# Designing a minibinder against a RelE/ParE family toxin

The target is a type II toxin-antitoxin system RelE/ParE family toxin from Streptomycetaceae.

Target sequence: MTLTLIWAPRATRQFGTLRQADHPGAKGCAAAVRCLVDEPAPPDAVPIGGSGYYRLHVGEWRAMYRLIEAEGALHVLTVGRVRG

Starting minibinder: SRAAVRRATRQIRLDAQFFWQPAASLQELAKASAKLRRLLREFDRLLVEVDRLLADGGSTLEEKQKVLKKIDELFVPTHEEAEAVEIRQAAAQ

Modelled complex:
């Protein structure tokens, strides 16, 4: 059974904008998000409350997503970059 | 374990910075929702508290982590209200 990966319009816009400032990091983030289909709660994801919400950490990138098992779907809700 | 504390403190600042970005981007939607405005005000209050705690050398790691947990707990209702506003605005087009 394969989860469907769905990017919310806001997340898609944020990703596109942020990628221009950090193309290698964007590639890593996109790859990590794709891997969520096979492992929806990896060690790099922090659960946020109930209802399947998580924060994924990929280097300087963060992605908020929601796993909806009943729909077989994983929704990427927002992405951002932090500076350390 | 001083190095571990400094690393955890820096991570808290980075995670707060991430939450700040989404809150700032929602200001236009908040004009259309009193509930979203209230949620963003609480978000802003917690970000100020994070900055205060991070500047306070006497605060414990546990105190800092509690504020980040409060910020995490605001994400879901804030996201859900923002999405509801977007849906209502799209339906009105």
């Amino acid at each position: 059974m394969t989860l469907t990966l769905i990017w919310a319009p806001r997340a898609t816009r944020q990703f596109g904008t942020l990628r221009q400032a950090d193309h290698p990091g964007a590639k890593g983030c996109a790859a990590a998000v794709r891997c969520l289909v096979d492992e929806p709660a990896p060690p790099d994801a922090v659960p946020i409350g109930g209802s399947g919400y998580y924060r994924l950490h990929v280097g300087e990138w963060r992605a908020m997503y929601r796993l909806i098992e009943a729909e077989g779907a994983l929704h990427v809700l927002t992405v951002g970059r932090v500076r350390g | 374990s001083r190095a571990a504390v400094r690393r955890a403190t820096r991570q808290i600042r980075l995670d707060a910075q991430f939450f700040w970005q989404p809150a700032a981007s929602l200001q236009e939607l908040a004009k259309a929702s009193a509930k979203l405005r209230r949620l963003l005000r609480e978000f802003d209050r917690l970000l100020v508290e994070v900055d205060r705690l991070l500047a306070d050398g006497g605060s414990t790691l546990e105190e800092k982590q509690k504020v980040l947990k409060k910020i995490d707990e605001l994400f879901v209702p804030t996201h859900e209200e923002a999405e509801a506003v977007e849906i209502r605005q799209a339906a009105a087009q």

All structures and effects on binding described here come from computation, not measurement.

## Helix 3 near the target's Leu77

What happens with asparagine in place of His79, in the binder's third helix?

The mutation is predicted to be very harmful. In the starting design, His79 rests against the target's Leu77, whereas the candidate cannot be placed reliably on the target. The smaller amide may supply too little packing in this particular sequence. The starting design remains the incumbent.

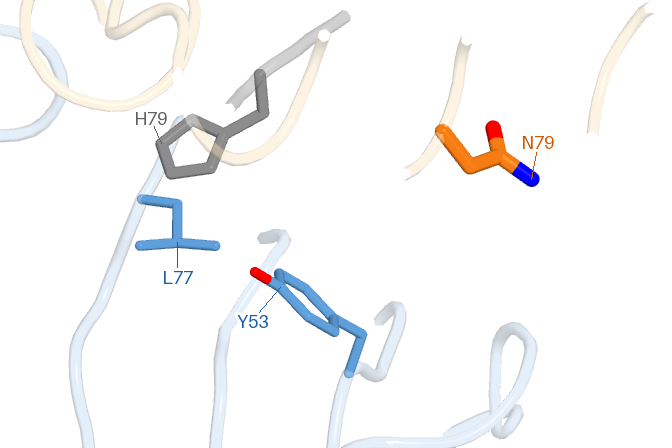
Asparagine (orange) in place of binder His79 (gray), overlaid on the incumbent's pose, with target Tyr53 and Leu77 (blue). Only one of the repeated predictions is pictured each time, with dashes for its possible hydrogen bonds; the description keeps to bonds found in a majority of the models.

How does alanine in place of His79 fare?

This too is predicted to be very harmful, and again no dependable binding arrangement emerges. Alanine leaves only a methyl group where the ring met the target's Leu77, which suggests that the starting design needs that contact.

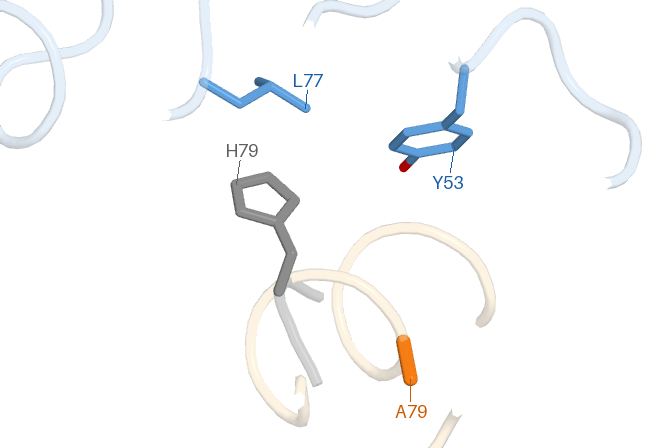
Alanine in place of binder His79, overlaid on the incumbent's pose, with target Tyr53 and Leu77.

## The margins of the interface

What comes of arginine in place of Trp20, in the binder's first helix?

The prediction is that it is very helpful. Neither side chain keeps a consistent contact with the target, so the contacts do not explain the gain. Trading a large hydrophobic ring for a soluble, charged group might favor the binder's own fold, but that is conjecture. This candidate becomes the incumbent, and Arg20 is carried forward.

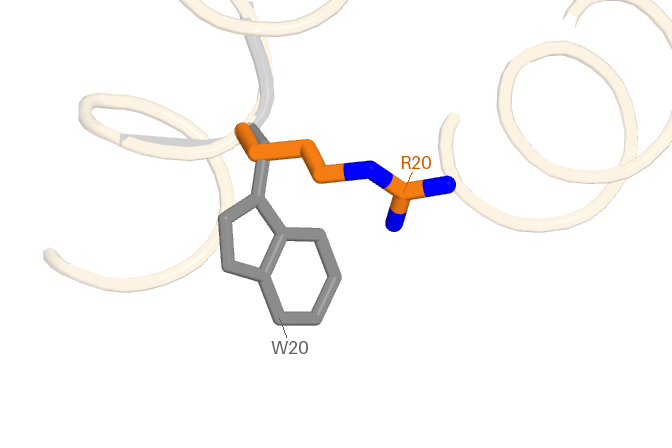
Arginine in place of binder Trp20, with no target residue close enough to be drawn.

What is the effect of glutamine in place of Glu63, in the binder's third helix?

It is predicted to be harmless, leaving the design about level with the incumbent. The mutation removes a negative charge while preserving size, and neither residue engages the target consistently. Glu63 is retained.

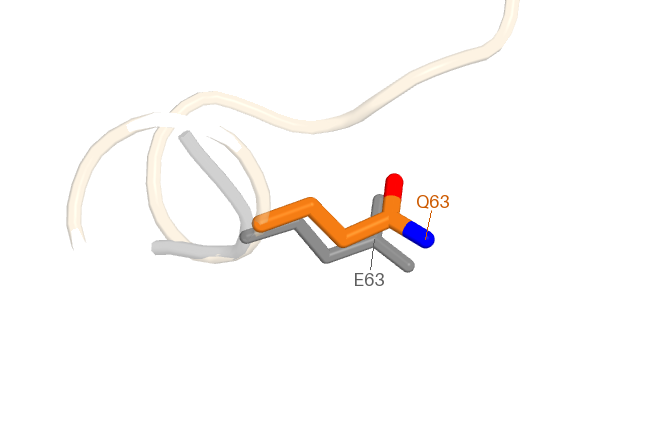
Glutamine in place of binder Glu63, with no target residue close enough to be drawn.

## Around the target's Arg55 and Arg62

How does the design respond to tryptophan in place of Leu68, in the binder's third helix?

The mutation is predicted to be very harmful. Leucine only grazes the target's Arg55, and tryptophan does no more. Meanwhile, the binder's Phe19 loses its packing on Arg55, and its Phe75 comes away from the target's Thr78. The bulky ring probably disturbs nearby packing without offering anything in return, and Leu68 stays.

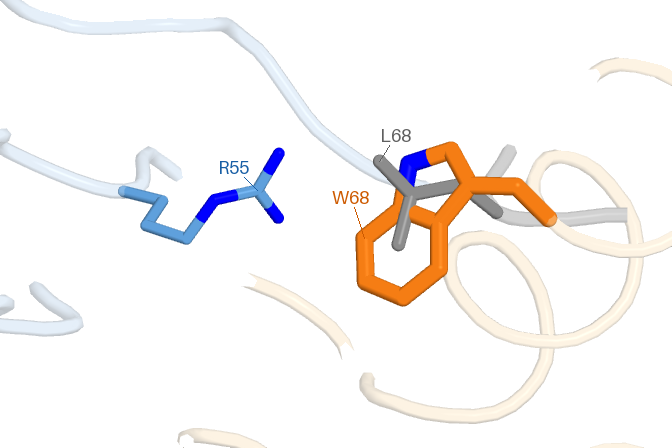
Tryptophan in place of binder Leu68, with target Arg55.

What does tyrosine in place of Arg13 do in the binder's first helix?

The predicted effect is very harmful. Arg13 brushes the target's Gly84, while tyrosine brushes its Arg83, and the binder shifts position. Binder Gln11 loses its hydrogen bond to target Arg62, and binder Phe18 and Phe19 leave target Met64. A stiff ring at the edge thus appears able to unseat the center of the interface. The incumbent stands.

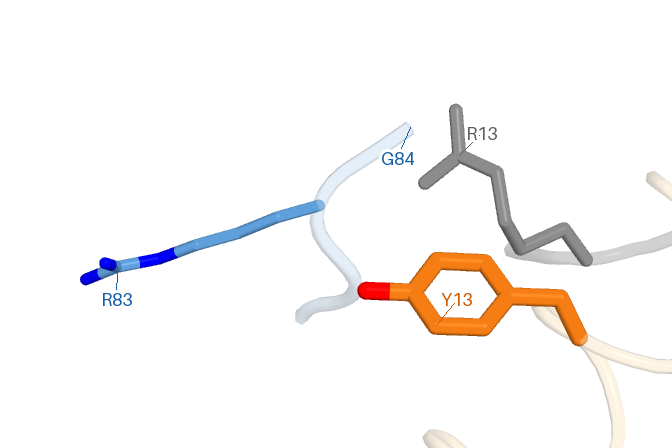
Tyrosine in place of binder Arg13, with target Arg83 and Gly84.

What follows from arginine in place of Asp15, also in the binder's first helix?

It is predicted to be very harmful. Asp15 lies against the target's Arg55 and forms salt bridges with both Arg55 and Arg62. With arginine here, the model finds no convincing complex. Reversing the charge would remove those bridges and set like charges side by side, a likely cause of the loss.

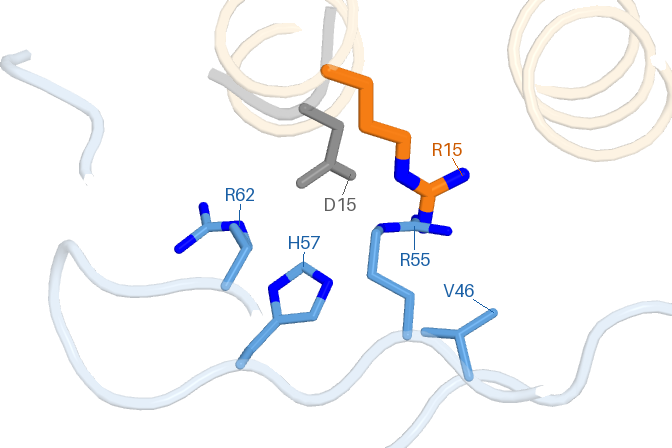
Arginine in place of binder Asp15, overlaid on the incumbent's pose, with target Arg55, His57 and Arg62.

How does the binder fare with glutamate in place of Leu68?

Glutamate is predicted to be very harmful here. It turns leucine's glancing contact with target Arg55 into a salt bridge. The binder also gains packing from Phe18 onto target Ala63, and from Gln21 onto target Gly80 and Arg81. However, binder Asp15 loses its packing on Arg55 and its bridge to target Arg62, and binder Gln11 loses its hydrogen bond to Arg62.

As with tryptophan, replacing Leu68 seems to upset the existing arrangement around Arg55, so the leucine is kept. A new salt bridge can cost more than it brings.

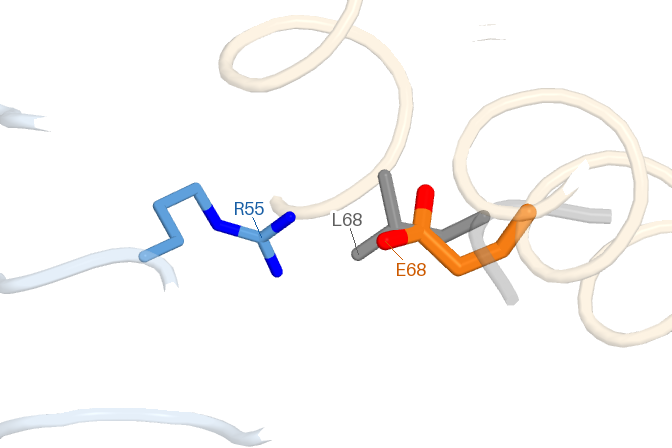
Glutamate in place of binder Leu68, with target Arg55.

What is the result of glutamate in place of Asp15?

The mutation is predicted to be harmful. Glutamate keeps the salt bridges to target Arg55 and Arg62, and extends its packing from Arg55 to His57 and Arg62. Binder Gln21 also gains contact with target Gly80, but the hydrogen bond from binder Gln11 to Arg62 disappears. The charge suits the site, yet the extra methylene may push this polar network out of alignment. Asp15 stays.

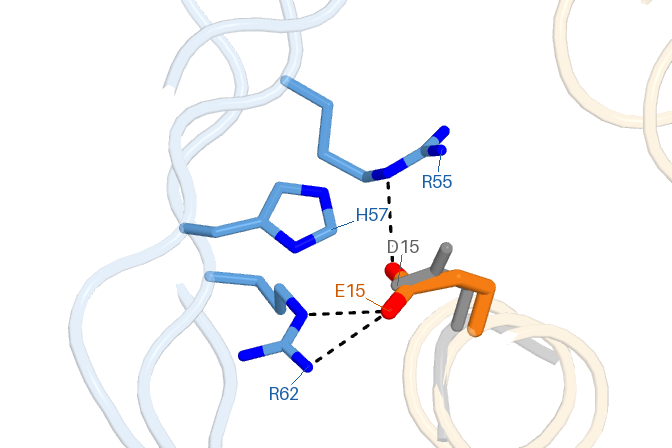
Glutamate in place of binder Asp15, with target Arg55, His57 and Arg62.

What happens with tryptophan in place of Gln11, a turn earlier in the same binder helix?

A very harmful effect is predicted. The incumbent's glutamine hydrogen-bonds to the target's Arg62, whereas this candidate has no trustworthy placement. Tryptophan lacks the amide oxygen that can accept a hydrogen bond from arginine, and its bulk may also fit poorly.

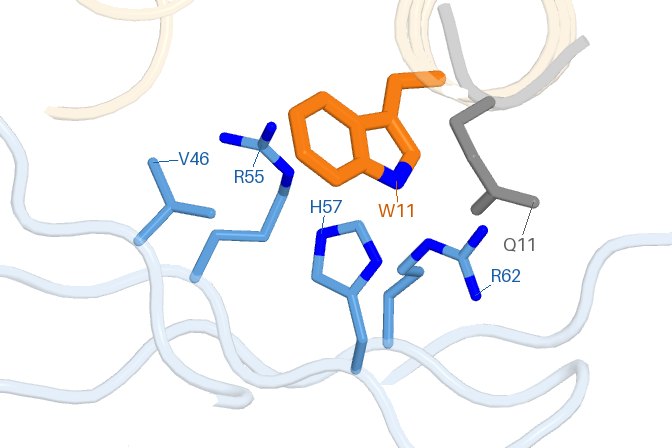
Tryptophan in place of binder Gln11, overlaid on the incumbent's pose, with target Arg55, His57 and Arg62.

What does threonine in place of Asp15 bring?

It is predicted to be very harmful, and the binder's position on the target becomes uncertain. Threonine is small and polar but neutral, so it cannot reproduce the salt bridges to target Arg55 and Arg62. Together, the mutations at this position suggest that negative charge matters most and that aspartate's length fits best. The incumbent is unchanged.

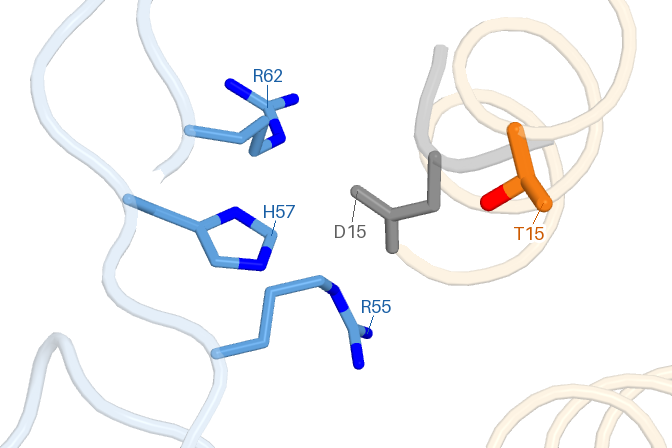
Threonine in place of binder Asp15, overlaid on the incumbent's pose, with target Arg55, His57 and Arg62.

## The patch at the target's Tyr53

What does asparagine in place of His79 do in a binder that carries Arg20?

Here the mutation is predicted to be helpful. In the incumbent, His79 nestles against the target's Tyr53 and Leu77. Asparagine keeps that packing and adds a hydrogen bond to Tyr53, while binder Glu80 gives up its own bond to that tyrosine. Binder Val76 also gains contact with target Ser51. The compact amide may suit a spot that offers both a hydroxyl group and a nonpolar surface.

The same mutation is predicted to be very harmful alongside Trp20, so its value depends on the rest of the sequence. Perhaps it refines the fit only when the binder is already well seated. This candidate becomes the incumbent, carrying both Arg20 and Asn79.

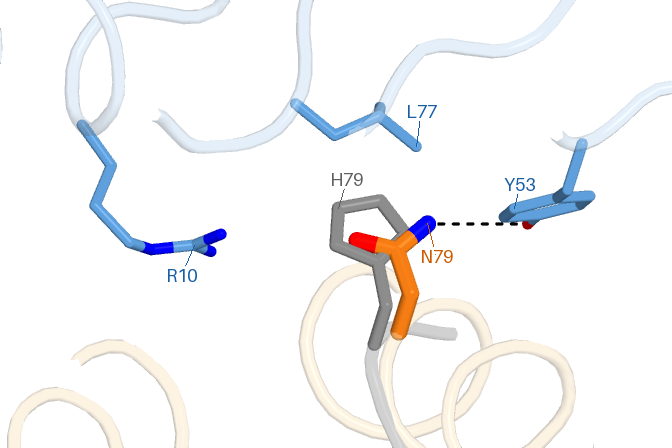
Asparagine in place of binder His79, with target Arg10, Tyr53 and Leu77.

## Along and around the binder's three helices

How does asparagine in place of Gln11 fare in the binder's first helix?

The prediction is that it is very harmful. Gln11 hydrogen-bonds to target Arg62, and with asparagine the complex cannot be modelled with confidence. The amide survives but sits on a shorter stem and may no longer reach. Considered with the tryptophan result, this suggests that both chemistry and length matter, and Gln11 stays.

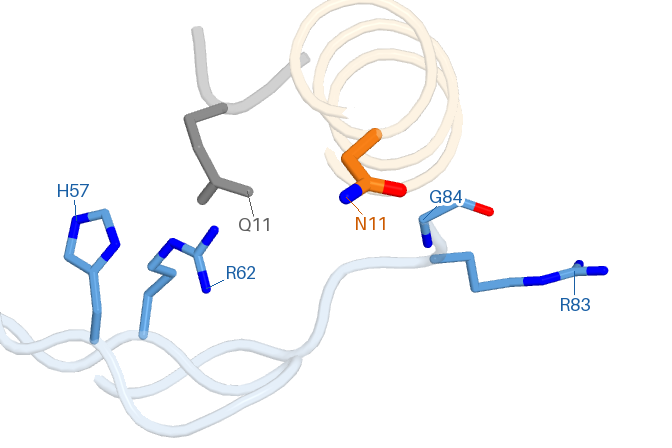
Asparagine in place of binder Gln11, overlaid on the incumbent's pose, with target His57, Arg62, Arg83 and Gly84.

What comes of leucine in place of Val50, in the binder's second helix?

This mutation is predicted to be harmless, with no clear gain. Neither hydrophobic side chain has a lasting contact with the target. Binder Phe18 picks up packing on target Ala63, but the candidate remains about even with the incumbent, so Val50 is kept.

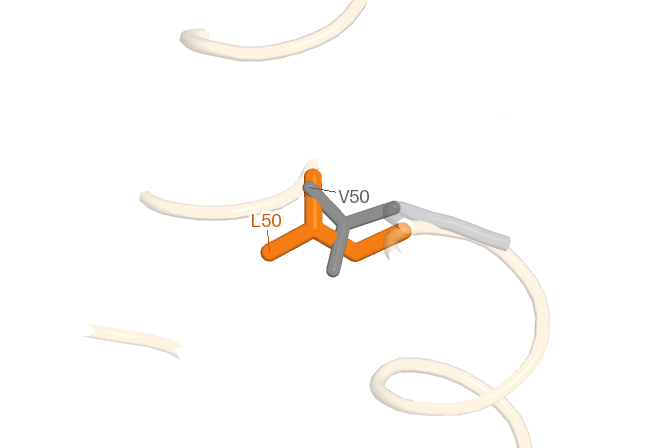
Leucine in place of binder Val50, with no target residue close enough to be drawn.

What is the effect of phenylalanine in place of Pro22, in the binder's first helix?

It is predicted to be very harmful. Pro22 sits against the target's Thr78, while the candidate settles into no reliable arrangement. Proline is compact and constrains the backbone, so phenylalanine may either crowd the target or alter the local shape of the binder. Pro22 stays.

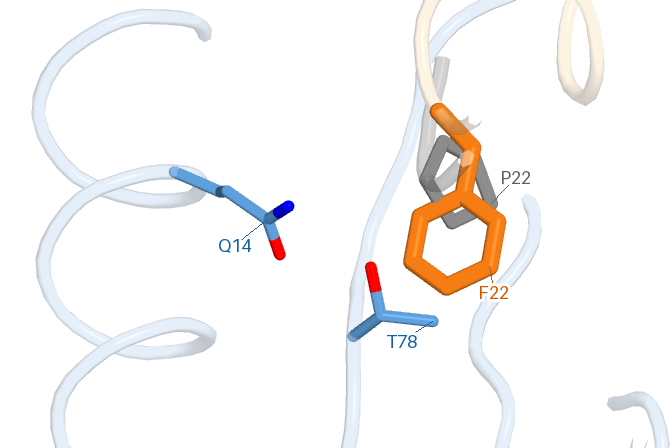
Phenylalanine in place of binder Pro22, overlaid on the incumbent's pose, with target Gln14 and Thr78.

How does the design respond to alanine in place of Lys66, in the binder's third helix?

The swap is predicted to be harmless, making no appreciable difference. Neither residue holds a contact with the target, and alanine suits helices well, so the long charged side chain appears dispensable. With nothing gained, the incumbent keeps Lys66.

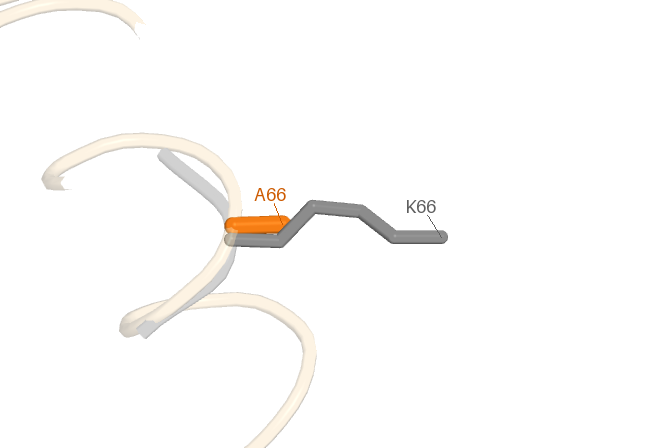
Alanine in place of binder Lys66, with no target residue close enough to be drawn.

## What this target wants from a binder

The best design has arginine in place of Trp20 and asparagine in place of His79. It is predicted to bind far better than the starting design, with a confidently modelled interface.

Final minibinder: SRAAVRRATRQIRLDAQFFRQPAASLQELAKASAKLRRLLREFDRLLVEVDRLLADGGSTLEEKQKVLKKIDELFVPTNEEAEAVEIRQAAAQ

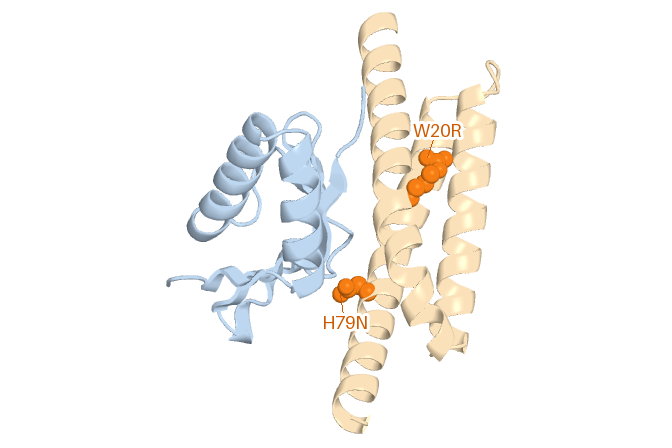
The whole final complex, with the target in pale blue, the binder in pale orange and the side chains that differ from the start as orange spheres.

The predictions favor a precise polar network around the target's Arg55 and Arg62. The binder needs a short acid at position 15 to bridge these arginines and a full-length glutamine at position 11 to hydrogen-bond to Arg62. At the target's Tyr53 and Leu77, the predictions favor a compact amide at binder position 79, provided Arg20 is present. Pro22 is best kept against target Thr78.

Other modelled contacts carry the interface but are untested by mutation. The binder's aromatic Phe18, Phe19 and Phe75 gather on target Met64, while its Leu14 packs on target Val82 and its Val76 on target Tyr53. Binder Gln17 and Gln21 hydrogen-bond to the target backbone at Arg83 and Arg81, respectively. Binder Asp72 and Glu86 form salt bridges with target Arg55 and Arg10.

The predictions disfavor large rings at binder positions 11, 13, 20, 22 and 68, an added acid at 68, and losing or lengthening the acid at 15. Conservative changes at binder positions 50 and 63, and alanine at 66, appear tolerated. Above all, the predictions favor preserving the network around the target's Arg62 over adding contacts at its expense.